Interface mutations in a minibinder against a Burkholderiales helix-turn-helix protein

Target sequence: MDAALAKAIFWVSHEDKVLTPRQRKVVNLLLDAGPNGFEGGMNTRKYESVGSTSRATASRELIELEDMGLLCKVGGGRSTRYYLNIPGWGPADQASSDTPFHDG

Starting binder, 86 residues: SFADYQNYEGLNPAEAASMRQLANELKDELIRILAGGSKREQIRRGKEAFIRIAYRGLREGLLSDRVLAKLLELFHAFIREVRASA

Computed backbone of the complex, before any changes:
């Protein structure tokens, strides 16, 4: 129930956002994976694989999802990871990070 | 109209009672939201009302996957009505 409700609230909160079919597929996969999500968060390589796309497209689509408020970026450089922008769904080691998660 | 939403198909008696309670509360708030403000403001307030009522429903043991799906249908009917009003 909690996971289904979180997914429902996420899409209600973002009903006005326009996503490509690939972006929607990947976001739904992250939602279905739950708070523990993909191990180590979403990154460009995982997005390439899951979305069957190029690195350039994967990078652009992840940035678009962050700009829309659907994802939060954590870490930097080659350690950059993305998590759903849902309170409590970020990494456990995020407690000391300056990158807060907000329901959007 | 979202106010006429009464699709209780597939709900057991306890779920139907829960849906009736939550749906009536949501409809009342959404009708009030339509009374004024811009479309953008109506949609924002509608989202807030849905989230508040759904969380309270969860906290009170009124939600199941099926009840939640029905509440989502009601919310989407509201969004369609707001956008259709030009």
């Amino acid at each position: 129930m909690d996971a289904a409700l979180a997914k429902a609230i996420f899409w209600v909160s973002h009903e006005d956002k326009v996503l490509t079919p690939r972006q929607r597929k990947v976001v739904n996969l992250l939602l279905d994976a739950g708070p523990n999500g993909f191990e180590g968060g979403m990154n460009t390589r995982k997005y390439e694989s899951v979305g069957s796309t190029s690195r350039a497209t994967a990078s652009r689509e992840l940035i678009e999802l962050e700009d829309m408020g659907l994802l939060c970026k954590v870490g930097g450089g080659r350690s950059t990871r993305y998590y759903l922008n849902i309170p409590g769904w970020g990494p456990a080691d995020q407690a000391s990070s300056d990158t807060p998660f907000h329901d959007g | 109209s979202f106010a006429d939403y009464q699709n209780y198909e597939g709900l057991n008696p306890a779920e139907a009672a829960s849906m009736r309670q939550l749906a009536n509360e949501l409809k009342d708030e959404l009708i009030r939201i339509l009374a004024g403000g811009s479309k953008r403001e109506q949609i924002r307030r509608g989202k807030e009302a849905f989230i508040r009522i759904a969380y309270r429903g969860l906290r009170e043991g009124l939600l199941s996957d099926r009840v939640l799906a029905k509440l989502l249908e009601l919310f989407h009917a509201f969004i369609r009505e707001v956008r259709a009003s030009a």

The site comprised target Met1, a largely nonpolar helical face running from Ala4 to Ser13, and the acidic loop residues Glu15 and Asp16. The binder covered it with helices 2 and 3 and their connecting loop. All structures and outcomes here were model predictions, untested by experiment. Each mutant was built from and compared with the template, the best design up to that point. Mutations always refer to the binder.

1. Predicted affinity for the Leu63Ile/Phe75Leu mutant went down. In the loop, Ile63 kept target Leu5 but lost Met1, while Leu75 in helix 3 lost the ring's contact with target Val12. The binder shifted, breaking its Lys47 hydrogen bond to the target Ser13 backbone. New contacts along helix 2 apparently did not compensate.

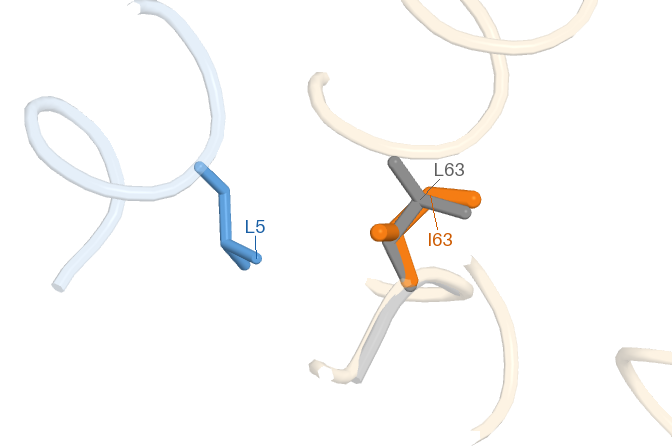
Leu63Ile near target Leu5, with the old binder overlaid on the new pose; old side chains are gray, new ones orange and target residues blue. Here and below, any dashes link polar atoms that lie close in one sampled model; the text follows the consensus of the predictions, so the two can differ.

2. Lys47Phe/Ser64Glu against the template gave the template a large advantage in predicted binding. The mutant could not be placed reliably. In helix 2, Lys47 had lain against target Val12, hydrogen-bonded to Ser13 and formed salt bridges with Glu15 and Asp16. Phenylalanine can make none of those polar bonds, a plausible cause, although the new charge at loop position 64, near target Met1, may have contributed.

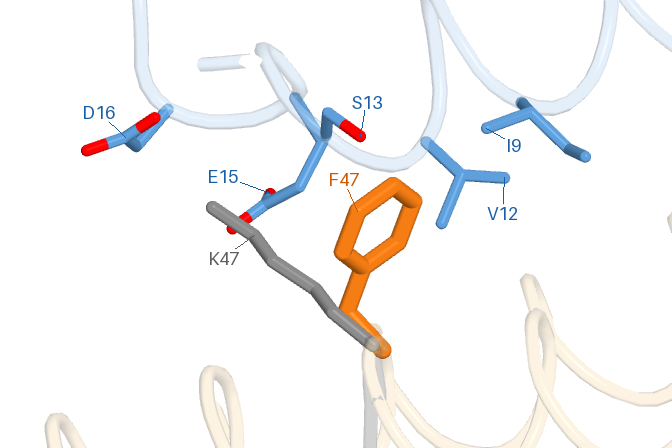
Lys47Phe overlaid on the template pose, with target Ile9, Val12, Ser13, Glu15 and Asp16.

3. The Lys47Glu/Leu58Glu/Leu63Val/Arg83Asn mutant was predicted to lose much of its affinity. No dependable pose emerged. Both positive charges paired with target Glu15 were gone, one replaced by an acid. Beside target Leu5, position 58 became charged and position 63 shorter. Repulsion and poorer nonpolar packing were both likely, but could not be separated.

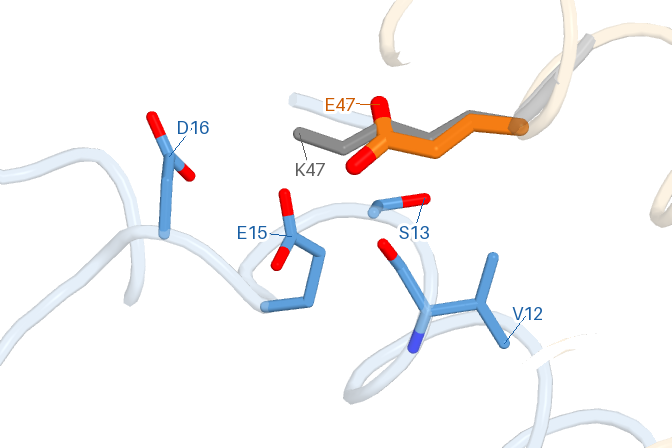
Lys47Glu overlaid on the template pose, with target Val12, Ser13, Glu15 and Asp16.

4. For Leu58Tyr/Leu63Trp, predicted binding was steady. Tyr58 in helix 2 kept target Leu5, reached Met1 and Asp2, and hydrogen-bonded to the Asp2 backbone. Trp63 also kept Leu5, but both it and binder Leu68 lost Met1. This end of the site seemed to accommodate large rings without rewarding them, and the template was retained.

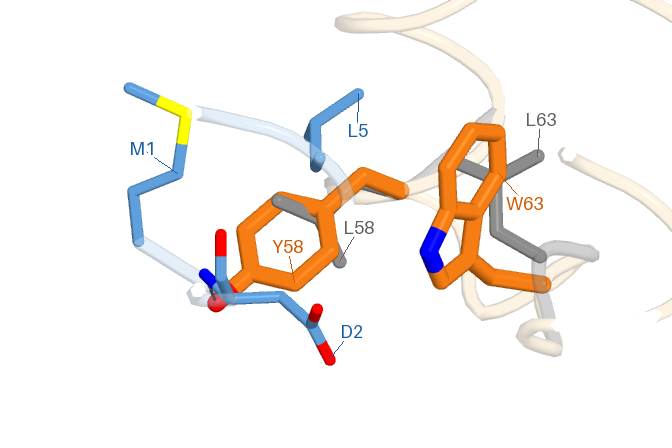
Leu58Tyr and Leu63Trp with target Met1, Asp2 and Leu5.

5. Predicted affinity for Phe50Glu/Leu72Phe fell sharply. The binding arrangement became uncertain. Phe50 in helix 2 had rested on target Val12, and Leu72 in helix 3 on target Ala8. Burying a carboxylate against valine would be costly, and a ring at 72 may have crowded the interface.

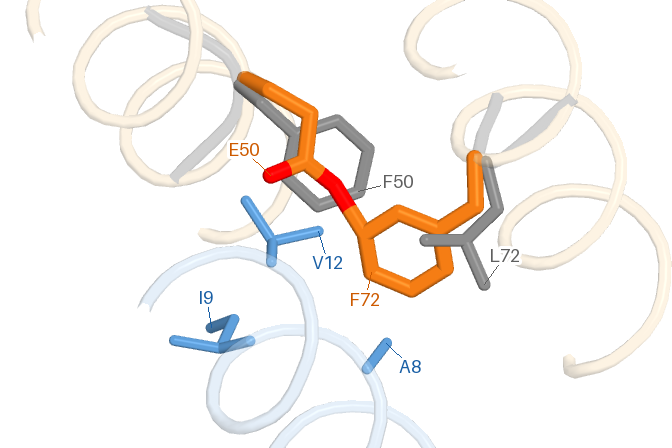
Phe50Glu and Leu72Phe overlaid on the template pose, with target Ala8, Ile9 and Val12.

6. Leu58Val/Asp65Asn tied with the template in predicted binding and was not adopted. The shorter Val58 only grazed target Met1 and Leu5, and Asn65, at the start of helix 3, remained as peripheral as the aspartate. Binder Leu63 lost Leu5, and binder Leu68 lost Met1. Some thinning of contacts here was evidently tolerated.

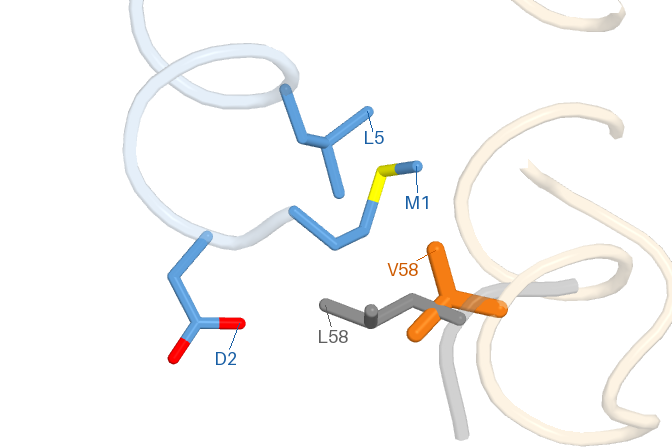
Leu58Val with target Met1, Asp2 and Leu5.

7. The Ala54Tyr/Leu72Trp mutant was expected to lose affinity heavily. It had no well-defined position on the target. Ala54 in helix 2 had just brushed target Leu5, and Leu72 had met Ala8. Two much larger side chains may have held the helices apart from the target or disturbed the binder's own packing.

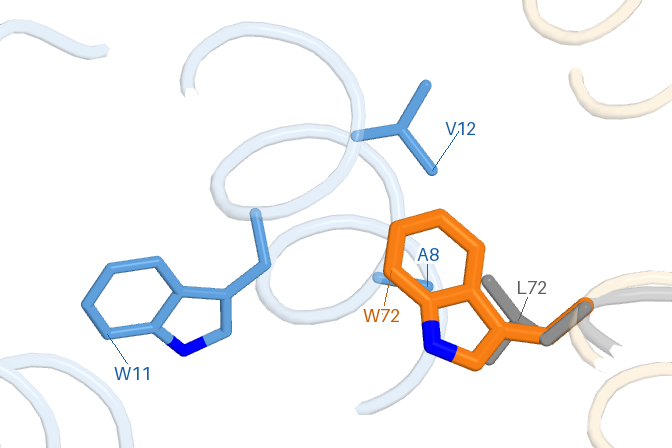
Leu72Trp overlaid on the template pose, with target Ala8, Trp11 and Val12.

8. For Asp65Ala/Leu72Met, computed binding was about unchanged, so the template stayed. The binder moved, with Met72 meeting target Val12 instead of Ala8 and Ala65 skimming Leu5. Binder Lys47 lost its hydrogen bond and approached the like-charged target Lys17. New packing of binder Phe50 and Ile51 against target Ile9 and Ser13 may have offset this.

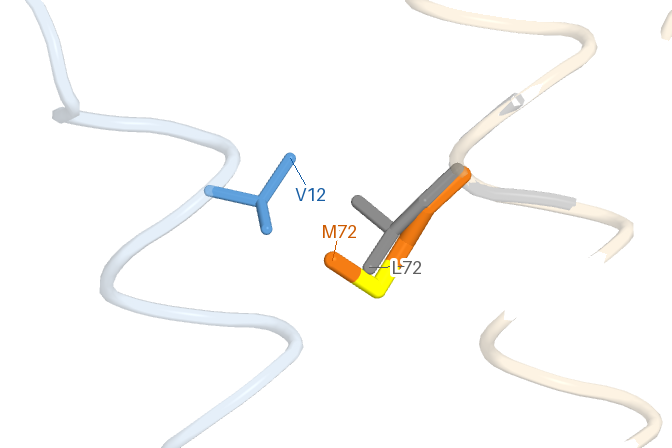
Leu72Met with target Val12, the old binder overlaid on the new pose.

9. Predicted affinity for Lys47Gly/Phe50Trp/Ser64Lys/Leu68Trp dropped steeply. The complex could not be modelled with confidence. Glycine removed the side chain that paired with the target's acidic loop, and it tends to weaken helices. The tryptophans added bulk where Phe50 had met target Val12 and where Leu68, in helix 3, had covered Met1, Ala4, Leu5 and Ala8. No single mutation could be blamed.

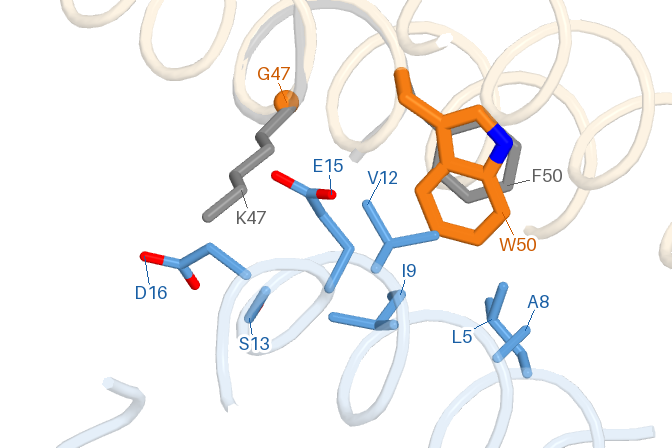
Lys47Gly and Phe50Trp overlaid on the template pose, with target Leu5, Ala8, Ile9, Val12, Ser13, Glu15 and Asp16.

10. Asp65Pro/Ala69Glu against the template left the template ahead in predicted binding. Pro65 settled against target Leu5, while position 69 in helix 3 stayed clear of the target. The pose changed, and binder Lys47 lost its hydrogen bond and its packing with target Val12 and Glu15. Since mutant 8 had tolerated similar losses, the contacts did not fully explain the decline.

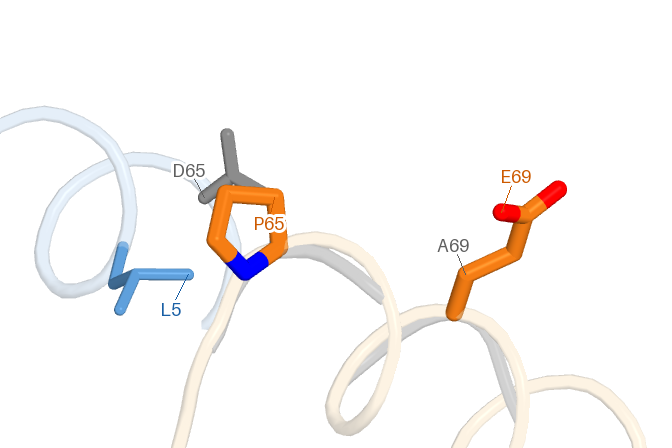
Asp65Pro and Ala69Glu with target Leu5, the old binder overlaid on the new pose.

11. The Phe50Ile/Leu72Tyr mutant was predicted to lose affinity. Ile50 no longer reached target Val12. Tyr72 met Val12 instead of Ala8 and hydrogen-bonded to target Ser13, in a displaced pose that cost binder Lys47 its own bond to that residue. The ring at 72 was apparently no substitute for the one at 50.

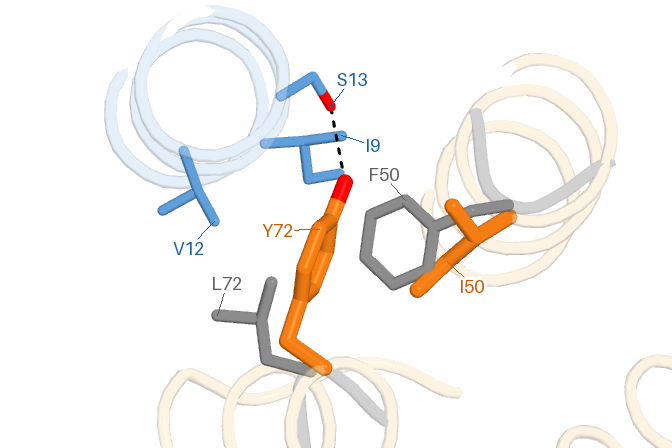
Phe50Ile and Leu72Tyr with target Ile9, Val12 and Ser13, the old binder overlaid on the new pose.

12. For Phe50Val/Phe75Val, predicted binding was far lower. No trustworthy placement was found. The two rings had contacted target Val12 from helices 2 and 3. Valines were probably too short to enclose it, and their branched side chains also suit helices poorly.

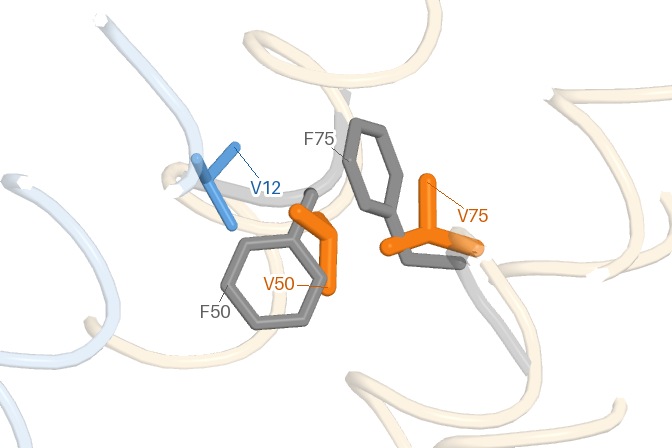
Phe50Val and Phe75Val overlaid on the template pose, with target Val12.

13. Predicted affinity for Gly10Met/Leu68Ile went up, and this mutant became the template. Ile68 kept target Ala4 and Leu5 but gave up Met1 and Ala8, and binder Lys47 lost its salt bridge to Glu15. Position 10 in helix 1 had no lasting target contact before or after. The contacts did not account for the gain, though replacing a helical glycine may have steadied the binder.

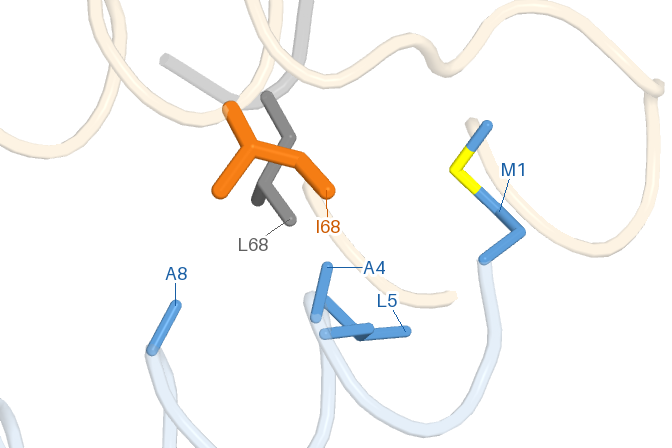
Leu68Ile with target Met1, Ala4, Leu5 and Ala8.

14. Leu30Phe/Leu72Ala against the new template gave the mutant the advantage in predicted binding, and both mutations were carried forward. Ala72 only brushed target Ala8, while Phe30 in helix 1 lay away from the target. Binder Lys47 regained its salt bridge to Glu15, and binder Ile51 lost target Ile9. Less bulk at 72 may have eased the fit, consistent with the poor predictions for mutants with rings there, but Phe30 could also have helped.

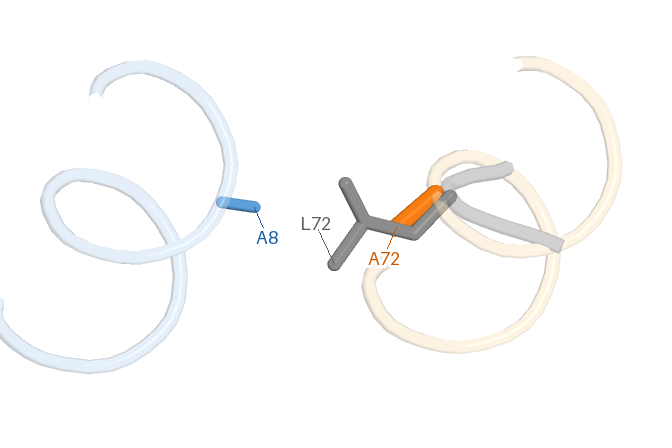
Leu72Ala with target Ala8, the old binder overlaid on the new pose.

15. The Leu63Ser/Ser64Asp mutant was predicted to suffer a large loss of affinity. Ser63 gave up target Met1 and Leu5 for a faint contact with Asp2, and Asp64 made no stable contact. Binder Tyr55 picked up Met1, but binder Asp65 came close to the like-charged target Asp2. The loop had probably become too polar and acidic for this end of the site.

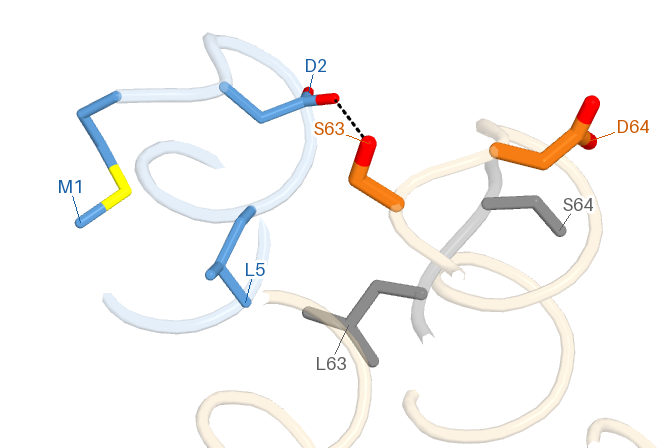
Leu63Ser and Ser64Asp with target Met1, Asp2 and Leu5.

16. For Leu58Ile/Ser64Asp/Asp65Ser/Arg83Met, modelled binding was much lower. The pose was unresolved. Met83, near the end of helix 3, could not replace the arginine's salt bridge to target Glu15, and Asp64 again put an acid near the target's N-terminus. These seemed likelier causes than the changes at 58 and 65, where other substitutions had been tolerated.

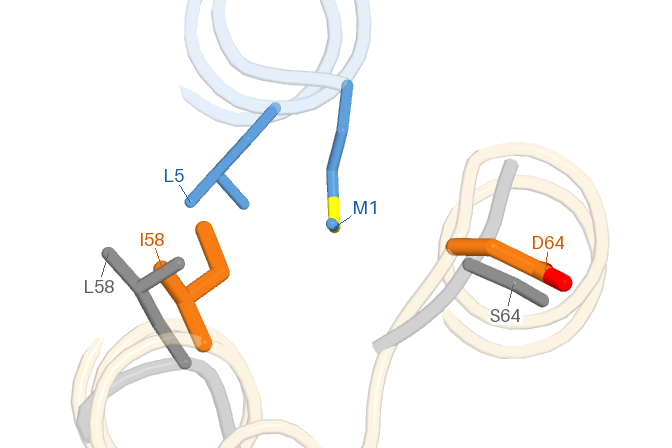
Leu58Ile and Ser64Asp overlaid on the template pose, with target Met1 and Leu5.

17. Predicted affinity for Pro13Ala/Ile31Glu/Gly46Ala/Arg66Lys rose, making it the next template. None of these positions, spread over all three helices, held a steady target contact before or after, and binder Ile79 lost its contact with target Glu15. The interface therefore offered no explanation. Alanine in place of proline and glycine may have favored the helical fold.

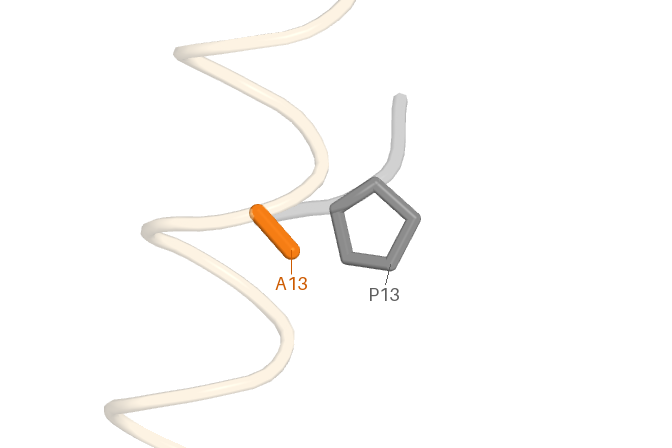
Pro13Ala, with no target residue near enough to be drawn.

18. Ile43His/His76Ile against the template strongly favored the template in predicted binding. His43 in helix 2 grazed target Glu15, as the isoleucine had. In helix 3, Ile76 lost the histidine's contact with target Trp11, and binder Lys47 lost its salt bridge to Glu15. Ring-to-ring packing with Trp11 may have mattered, although neither mutation was tested alone.

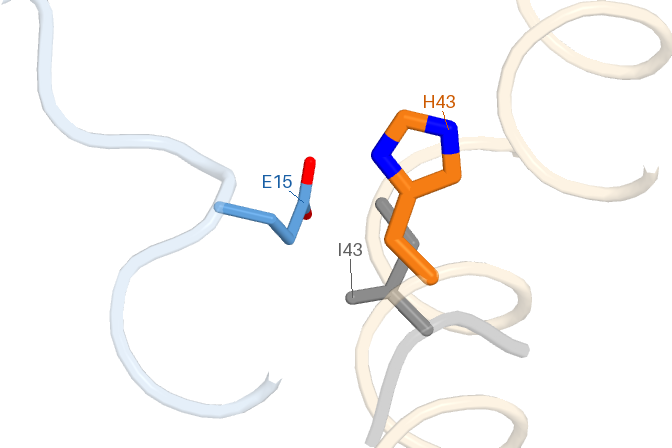
Ile43His with target Glu15.

The best design was mutant 17, predicted to bind far better than the starting binder, with a confidently modelled interface. It carried Gly10Met, Pro13Ala, Leu30Phe, Ile31Glu, Gly46Ala, Arg66Lys, Leu68Ile and Leu72Ala.

Final sequence: SFADYQNYEMLNAAEAASMRQLANELKDEFERILAGGSKREQIRRAKEAFIRIAYRGLREGLLSDKVIAKLAELFHAFIREVRASA

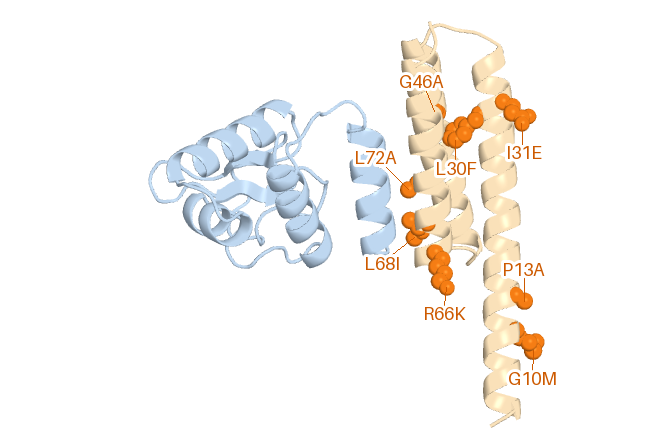
The whole final complex, with the target pale blue, the binder pale orange and side chains that differ from the start as orange spheres.

The predictions favored a nonpolar surface over the target helix, with positive charge at its acidic end. Binder Lys47 and Arg83 paired with target Glu15, and Lys47 also hydrogen-bonded to the Ser13 backbone. Aromatic rings at 50 and 75 flanked target Val12, Tyr55 covered Ile9, and His76 met Trp11. Around target Leu5, the favored residues were hydrophobic Leu58, Leu63 and Ile68, with some latitude in size at 58 and 63. A small residue at 72 and helix-favoring substitutions away from the interface accompanied the predicted gains.

The predictions disfavored removing either positive charge, shrinking the rings at 50, 75 or 76, placing an aromatic residue at 72, and making 63 polar or 64 charged. Because every mutant combined several mutations, these preferences remained inferences about individual positions.